Engineer: The target is a limonene-1,2-epoxide hydrolase family protein from Novosphingobium: MSWDVSPGKHFTDEVKIRIMQDPIEVVTAFLATWDSPEGWERGVTTFFADDAVYENIGMSKSVGLEAILDFVRHYSTMTGGGWIVVRTHAIASFGNTVLTERVDDMVDGRGDVLITTPVMGAFDLRDGKIIAWRDYFDTSAINPPYDGPGALIRLPS

The starting design is an 82-residue minibinder: MRRRRRRRRAERRVLEEIVRFVEEQGEDLDKDTLFDFFRDLFNTSDGVVKRAVVFFFFLFYQMFDPGRRDRLLRILERLLER

Predicted starting complex, target first:
Amino acid sequence: MSWDVSPGKHFTDEVKIRIMQDPIEVVTAFLATWDSPEGWERGVTTFFADDAVYENIGMSKSVGLEAILDFVRHYSTMTGGGWIVVRTHAIASFGNTVLTERVDDMVDGRGDVLITTPVMGAFDLRDGKIIAWRDYFDTSAINPPYDGPGALIRLPS
Amino acid sequence: MRRRRRRRRAERRVLEEIVRFVEEQGEDLDKDTLFDFFRDLFNTSDGVVKRAVVFFFFLFYQMFDPGRRDRLLRILERLLER
Repeated sequence: MSWDVSPGKHFTDEVKIRIMQDPIEVVTAFLATWDSPEGWERGVTTFFADDAVYENIGMSKSVGLEAILDFVRHYSTMTGGGWIVVRTHAIASFGNTVLTERVDDMVDGRGDVLITTPVMGAFDLRDGKIIAWRDYFDTSAINPPYDGPGALIRLPS
Repeated sequence: MRRRRRRRRAERRVLEEIVRFVEEQGEDLDKDTLFDFFRDLFNTSDGVVKRAVVFFFFLFYQMFDPGRRDRLLRILERLLER
């Protein structure tokens, strides 16, 4: 084995960067930050693109990093320091999309569980950043119609 | 069965509180006053109602647009008809 630094090996650094930006590794690292309200906020700031879109399908959409952070901060403020405790059961990818099967506990600032939600989530990535995050879960208890593209029932304009 | 019934009553109660608040605020409704409403309701409610408040916060707080207040009221009315 020999050490050799050649002028023509610049793509080696790009390959290393690309490998460390594996979509599954990015999403896994993001979800691992969810250990406190500060961790949740830091995870969003670290891993989301400025133009990212966060959707709770059939409920809500936050467009852009500022809107996502606004939501995270206001949830935490309302609940006295709450966040979301995530347990990932399965993770897989296809191209730049990562799919997760999770159970998410929405907690208050004391750590008491308010809602436990089984979730199927999808994450689209671009250049090592999350550009879209879609969570699918049962909304039948409060059941507002989905009003995005392809909606079967449209909300009034 | 009793827990499910309590949850449905809490959900309808919270929905009715949101409608009342939105109607009372009229043109004074903005994202800050809507947030204050949700925060106050959360902090004065028991666990079953807190759950409902969180669900409606996810829906109505994020979707609220001060230029589209009539849209929020129409959505609320549609949900109450169910």

How does it sit?

Analyst: All structures and outcomes here are computed predictions, with no experimental test behind them. The binder's second helix lies against the target's helical stretch around His74 and Met78. Its third helix presents Val54, Phe57 and Phe58 to a hydrophobic surface that includes target Phe71, Tyr75 and Met106. Binder Lys31 forms a salt bridge with target Asp70, and the fourth helix meets the target's C-terminal region.

Engineer: The first candidate is D32S. Binder Asp32, in the second helix, has no lasting contact with the target. What would you expect?

Analyst: Expect roughly unchanged binding. The serine makes no contact either, so this charge seems to matter little. The starting design remains the incumbent, our best so far.

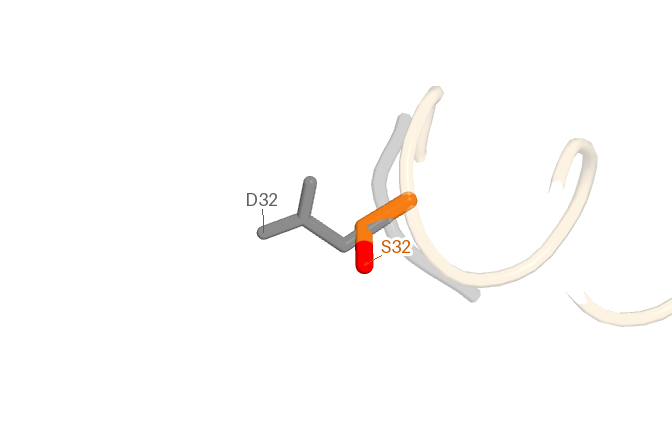
D32S, with no target residue near enough to draw; close-ups show the old side chain in gray, the new in orange and target residues in blue. In every panel, a dashed line is a polar contact in that particular model; only those that persist from model to model count as bonds in the text.

Engineer: Binder Gln62, in the third helix, hydrogen-bonds to target Ser60 and Ser62 and rests against Ser60 and Phe71. Does Q62N hurt or help?

Analyst: It hurts predicted binding. Asparagine keeps target Ser62 and Phe71 but loses Ser60. The same amide on a shorter side chain probably cannot span both serines.

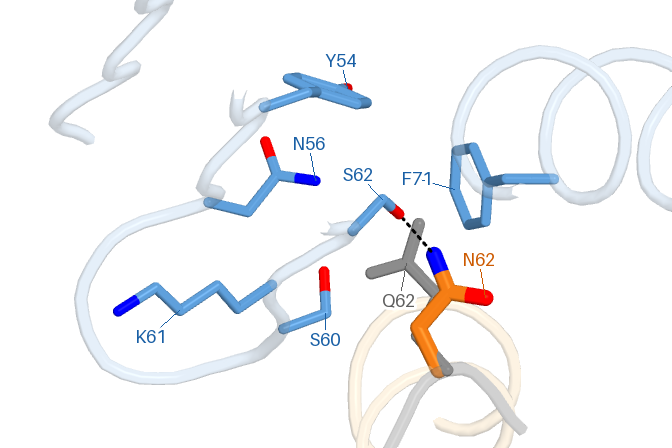
Q62N with target Asn56, Ser60, Ser62 and Phe71.

Engineer: Binder Lys50, in the third helix, leans on target Leu114. What would K50Y do to binding, if anything?

Analyst: Probably weaken it, by a large predicted margin. Tyrosine makes no stable contact, and binder Phe58 loses target Tyr75, though binder Arg51 gains a hydrogen bond to the target's Leu114 backbone. These changes do not explain so large a drop.

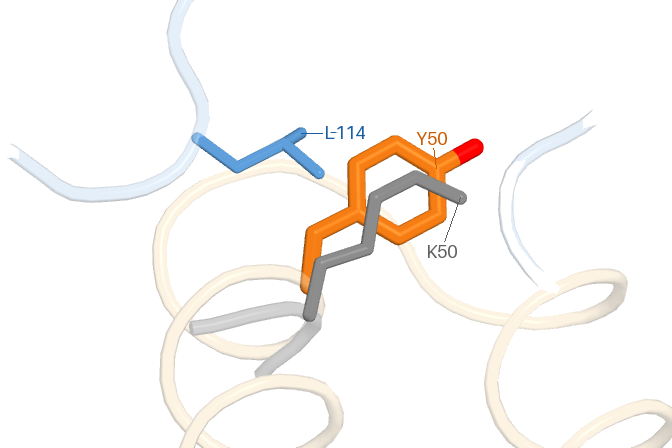
K50Y beside target Leu114.

Engineer: Binder Phe35, in the second helix, covers target His74, Thr77 and Met78. Binder Tyr61, in the third, hydrogen-bonds to target Asp70 and His74. Does binding rise after F35L+Y61F?

Analyst: No, predicted binding falls sharply. Leucine no longer reaches target Met78, although binder Phe38 now does. Phenylalanine still touches target His74 but, lacking the hydroxyl, forms neither hydrogen bond. Either edit could be responsible.

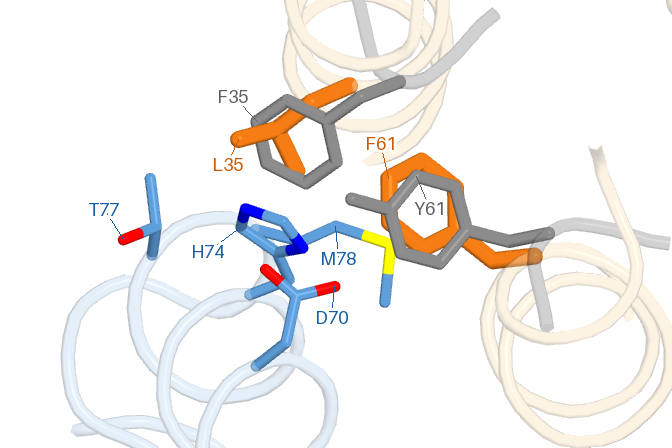
F35L+Y61F with target Asp70, His74, Thr77 and Met78.

Engineer: Take F35A+F42W. Binder Phe35 has the contacts just described, and Phe42, further along that helix, touches target Met78, Thr79 and Leu114. Up, down, or flat?

Analyst: Flat, in the prediction, so the incumbent stays. Alanine retains only target His74. Tryptophan keeps the old partners, adds target Asp108 and hydrogen-bonds to the Met78 backbone. A loss and a gain may be cancelling, but this pair alone cannot show that.

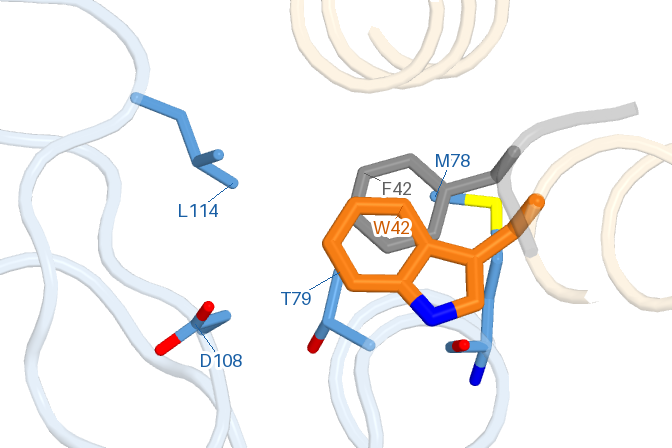
F42W with target Met78, Thr79, Asp108 and Leu114.

Engineer: In the third helix, binder Leu59 touches target Met59 and Pro144, and Tyr61 bonds to target Asp70 and His74. With L59E+Y61L, should we expect improvement?

Analyst: No, expect a decline. Leucine at 61 touches target His74 without either hydrogen bond. Glutamate sits against target Met59 and Ile142, hydrophobic neighbours that offer its charge no partner. Both edits are plausible costs.

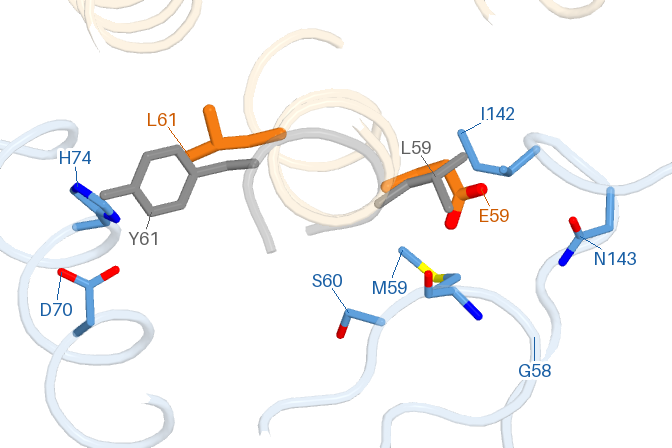
L59E+Y61L with target Met59, Asp70, His74 and Ile142.

Engineer: Binder Phe38, in the second helix, only grazes target Met78. Binder Phe58 nestles against target Phe71, Tyr75 and Met106, with a backbone hydrogen bond to Ser60. What would you expect from F38M+F58Y?

Analyst: Expect weaker binding, likely. Methionine is just as marginal, while tyrosine keeps those contacts and adds target Asn56. Burying a hydroxyl without a partner may be costly, or Phe38 may support the binder's fold; the contacts do not settle it.

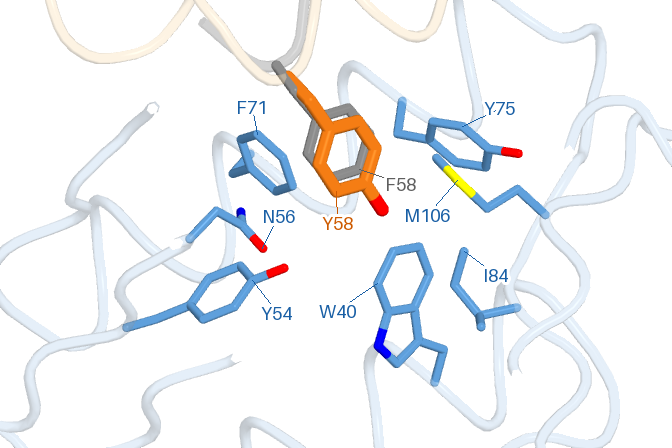
F58Y with target Asn56, Phe71, Tyr75 and Met106.

Engineer: Binder Phe42 lies against target Met78, Thr79 and Leu114. Does F42W alone hurt or help?

Analyst: It helps predicted binding, and this candidate becomes the incumbent. Tryptophan again adds target Asp108 and a hydrogen bond to the Met78 backbone. Its larger ring probably fills the site better, and it has an NH donor that phenylalanine lacks. Nearby, binder Val54 gains target Leu114 as Lys50 loses it. The result suggests that F35A offset this benefit earlier.

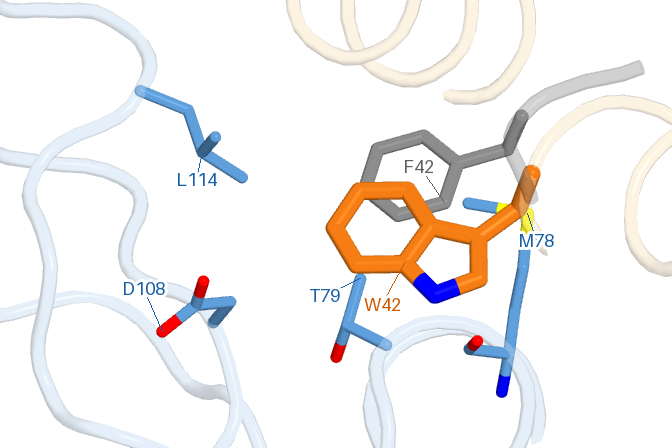
F42W with target Met78, Thr79, Asp108 and Leu114.

Engineer: In the new incumbent, binder Lys50 has no regular target partner, and Leu59 touches target Met59 and Ile142. What would K50R+L59Q do?

Analyst: Probably strengthen binding, according to the prediction, so both edits join F42W in the incumbent. Arginine makes no stable contact, glutamine keeps leucine's partners, and binder Phe60 gains target Ile142. That new contact may contribute, but neither edit can be credited separately.

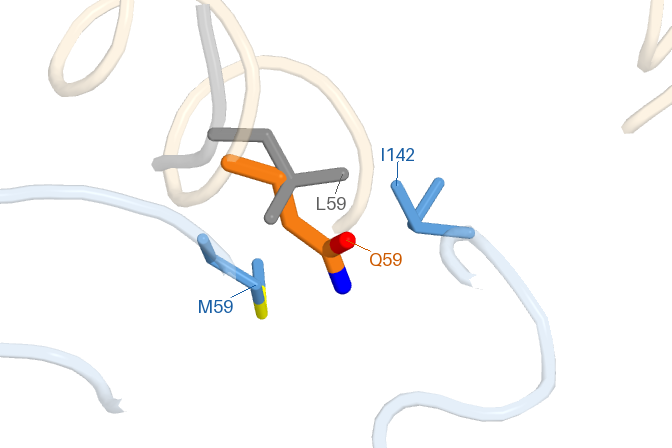
L59Q with target Met59 and Ile142.

Engineer: Binder Arg5, in the first helix, has no persistent target contact. Does binding rise after R5E?

Analyst: No, predicted binding stays flat, and the incumbent is kept. Glutamate also stays clear of the target, which probably explains why reversing the charge is tolerated.

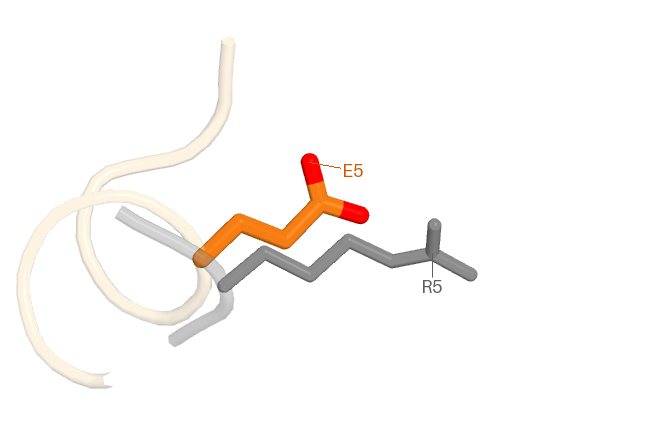
R5E, with no target residue near enough to draw.

Engineer: Binder Phe60, in the third helix, rests on target Ile142. Up, down, or flat after F60H?

Analyst: Down, steeply, in the prediction. Histidine loses that contact and the binder shifts. Despite some new contacts, binder Lys31 loses its salt bridge to target Asp70, and binder Trp42 its hydrogen bond to the target backbone. The hydrophobic ring likely helps set the whole binder's position in a way the smaller, polar one cannot.

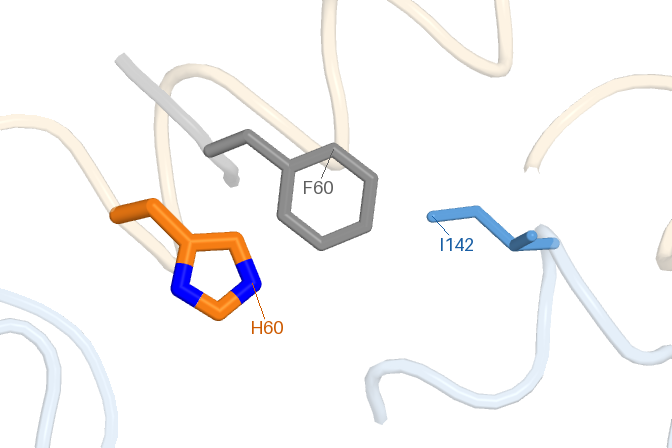
F60H beside target Ile142.

Engineer: Binder Phe55, in the same helix, touches target Ile115, Ala141 and Ile142. Should we expect improvement from F55A?

Analyst: No, expect a decline. Alanine keeps only target Ile142. The binder moves, and its Gln59 and Phe60 both lose that residue. The large ring probably braces the helix against this hydrophobic patch.

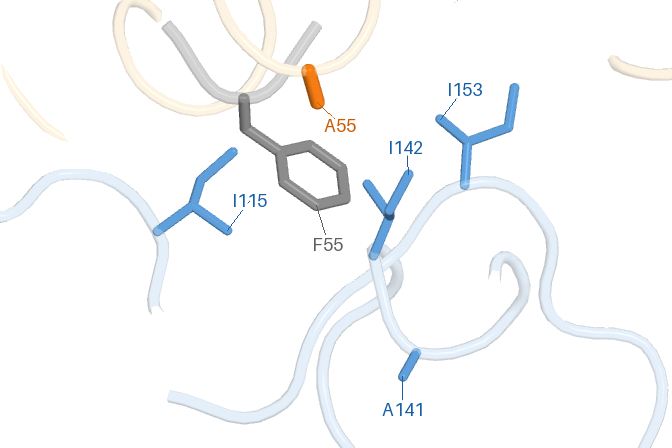
F55A with target Ile115, Ala141 and Ile142.

Engineer: Binder Arg7, in the first helix, has no consistent target contact, while Phe35 still covers target His74, Thr77 and Met78. What would you expect from R7L+F35A?

Analyst: Expect weaker binding, likely. Leucine makes no contact, and alanine again keeps only target His74. Losing the ring is the likelier cause, in line with the earlier F35A candidate, though R7L could contribute.

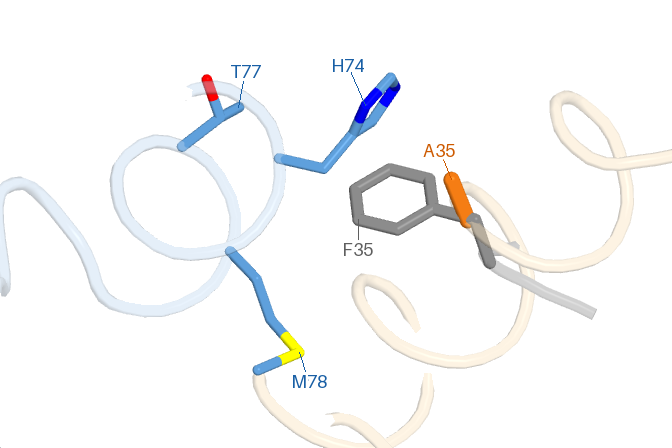
F35A with target His74, Thr77 and Met78.

Engineer: Binder Arg51, in the third helix, hydrogen-bonds to the backbone of target Leu114 and touches Ile115. Binder Arg82, at the C-terminus, bonds to the backbone of target Ser140. Does R51M+R82W hurt or help?

Analyst: It hurts predicted binding. Methionine touches target Leu114 and tryptophan touches target Pro144, but both hydrogen bonds are gone. Nonpolar contact seems a poor exchange at one or both sites.

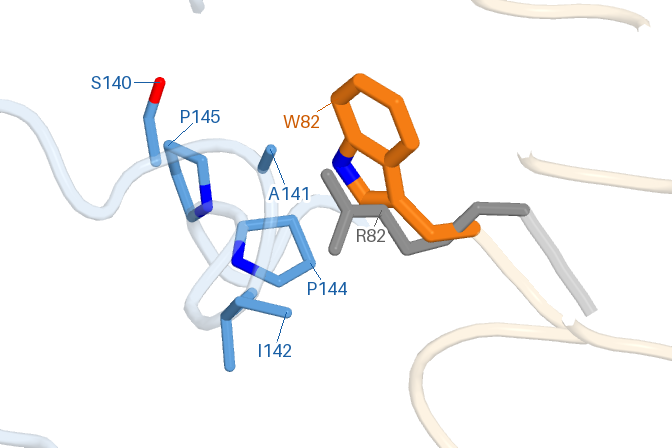
R82W with target Ser140, Ala141, Ile142 and Pro144.

Engineer: Binder Asp30, in a loop, and Asp32, in the second helix, make no lasting target contacts. What would D30S+D32S do?

Analyst: Probably nothing to predicted binding, so the incumbent stands. Neither serine engages the target. Binder Phe58 picks up target Met59, with no evident benefit.

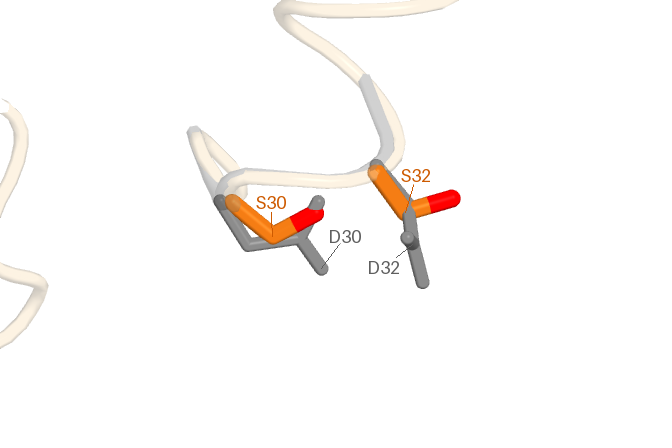
D30S+D32S, with no target residue near enough to draw.

Engineer: Binder Arg51 has its bond to the target's Leu114 backbone and its contact with Ile115. Does binding rise after R51A?

Analyst: No, it is predicted to fall. Alanine only skims those residues. This isolates position 51: arginine's reach and hydrogen-bond donors probably both matter, since methionine offers length without a donor and its candidate also declines.

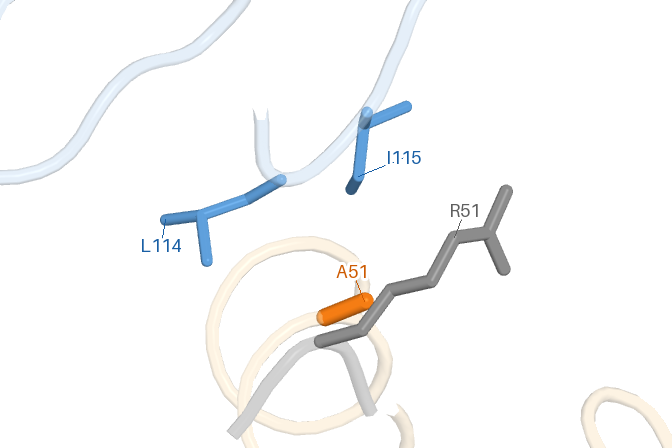
R51A with target Leu114 and Ile115.

Engineer: Binder Val54 fits against target Tyr75, Met106, Leu114 and Ile115. Binder Tyr61 bonds to target Asp70 and His74 and also touches Phe71. Up, down, or flat after V54A+Y61H?

Analyst: Down, with a large predicted loss. Alanine makes only faint contacts. Histidine keeps the bond to target His74 but not to Asp70, and binder Lys31 loses its salt bridge there too. An underfilled pocket and a weakened polar network may both contribute.

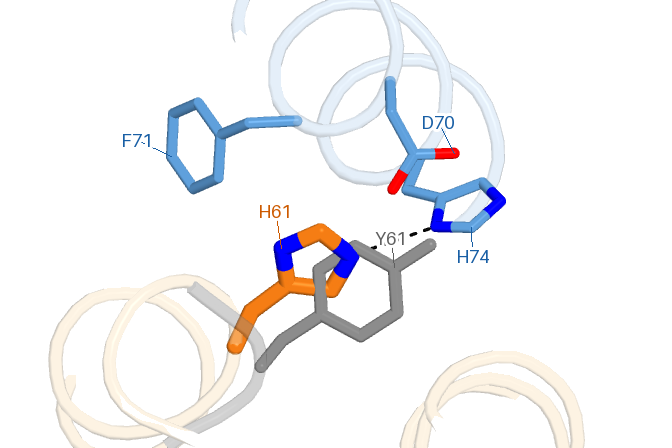
Y61H with target Asp70, Phe71 and His74.

Engineer: Binder Val54 sits in that pocket of target Tyr75, Met106, Leu114 and Ile115. Should we expect improvement from V54M?

Analyst: No, expect a decline. Methionine touches the same residues, so the contacts alone give no explanation. Compact, branched valine may simply fit better than a longer, flexible chain.

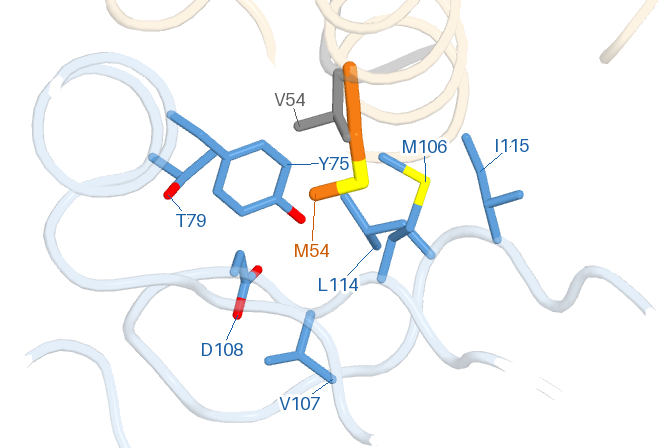
V54M with target Tyr75, Met106, Leu114 and Ile115.

Engineer: Which design comes out best?

Analyst: The incumbent carrying F42W+K50R+L59Q. It is predicted to bind far better than the start, with a confidently modelled interface. Its sequence is: MRRRRRRRRAERRVLEEIVRFVEEQGEDLDKDTLFDFFRDLWNTSDGVVRRAVVFFFFQFYQMFDPGRRDRLLRILERLLER

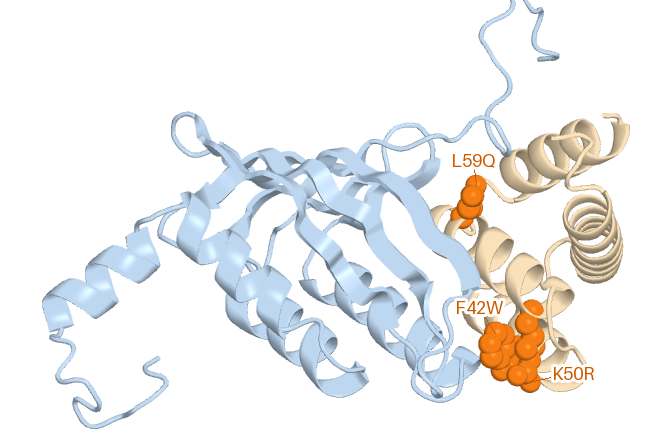
The final complex, with the target pale blue, the binder pale orange and side chains that differ from the start as orange spheres.

Engineer: What does this target want from a binder?

Analyst: The predictions favor a hydrophobic third helix with well-fitted side chains. Binder Val54, Phe57 and Phe58 cover the surface around target Phe71, Tyr75 and Met106, while Phe55 and Phe60 hold target Ile142. On the second helix, they favor tryptophan at 42, for its bulk and its bond to the target's Met78 backbone, and probably phenylalanine at 35.

Around that core, they favor polar side chains with enough reach: binder Arg51 for the target's Leu114 backbone, glutamine over asparagine at 62, and tyrosine at 61 for target Asp70 and His74, although Tyr61 is only ever replaced alongside another edit. Binder Arg50 and Gln59 are supported only as a pair.

They argue against shrinking Phe55 or Arg51, lengthening Val54, and placing histidine at 60 or tyrosine at 50. The charge edits at binder positions 5, 30 and 32, which do not touch the target, offer no predicted gain.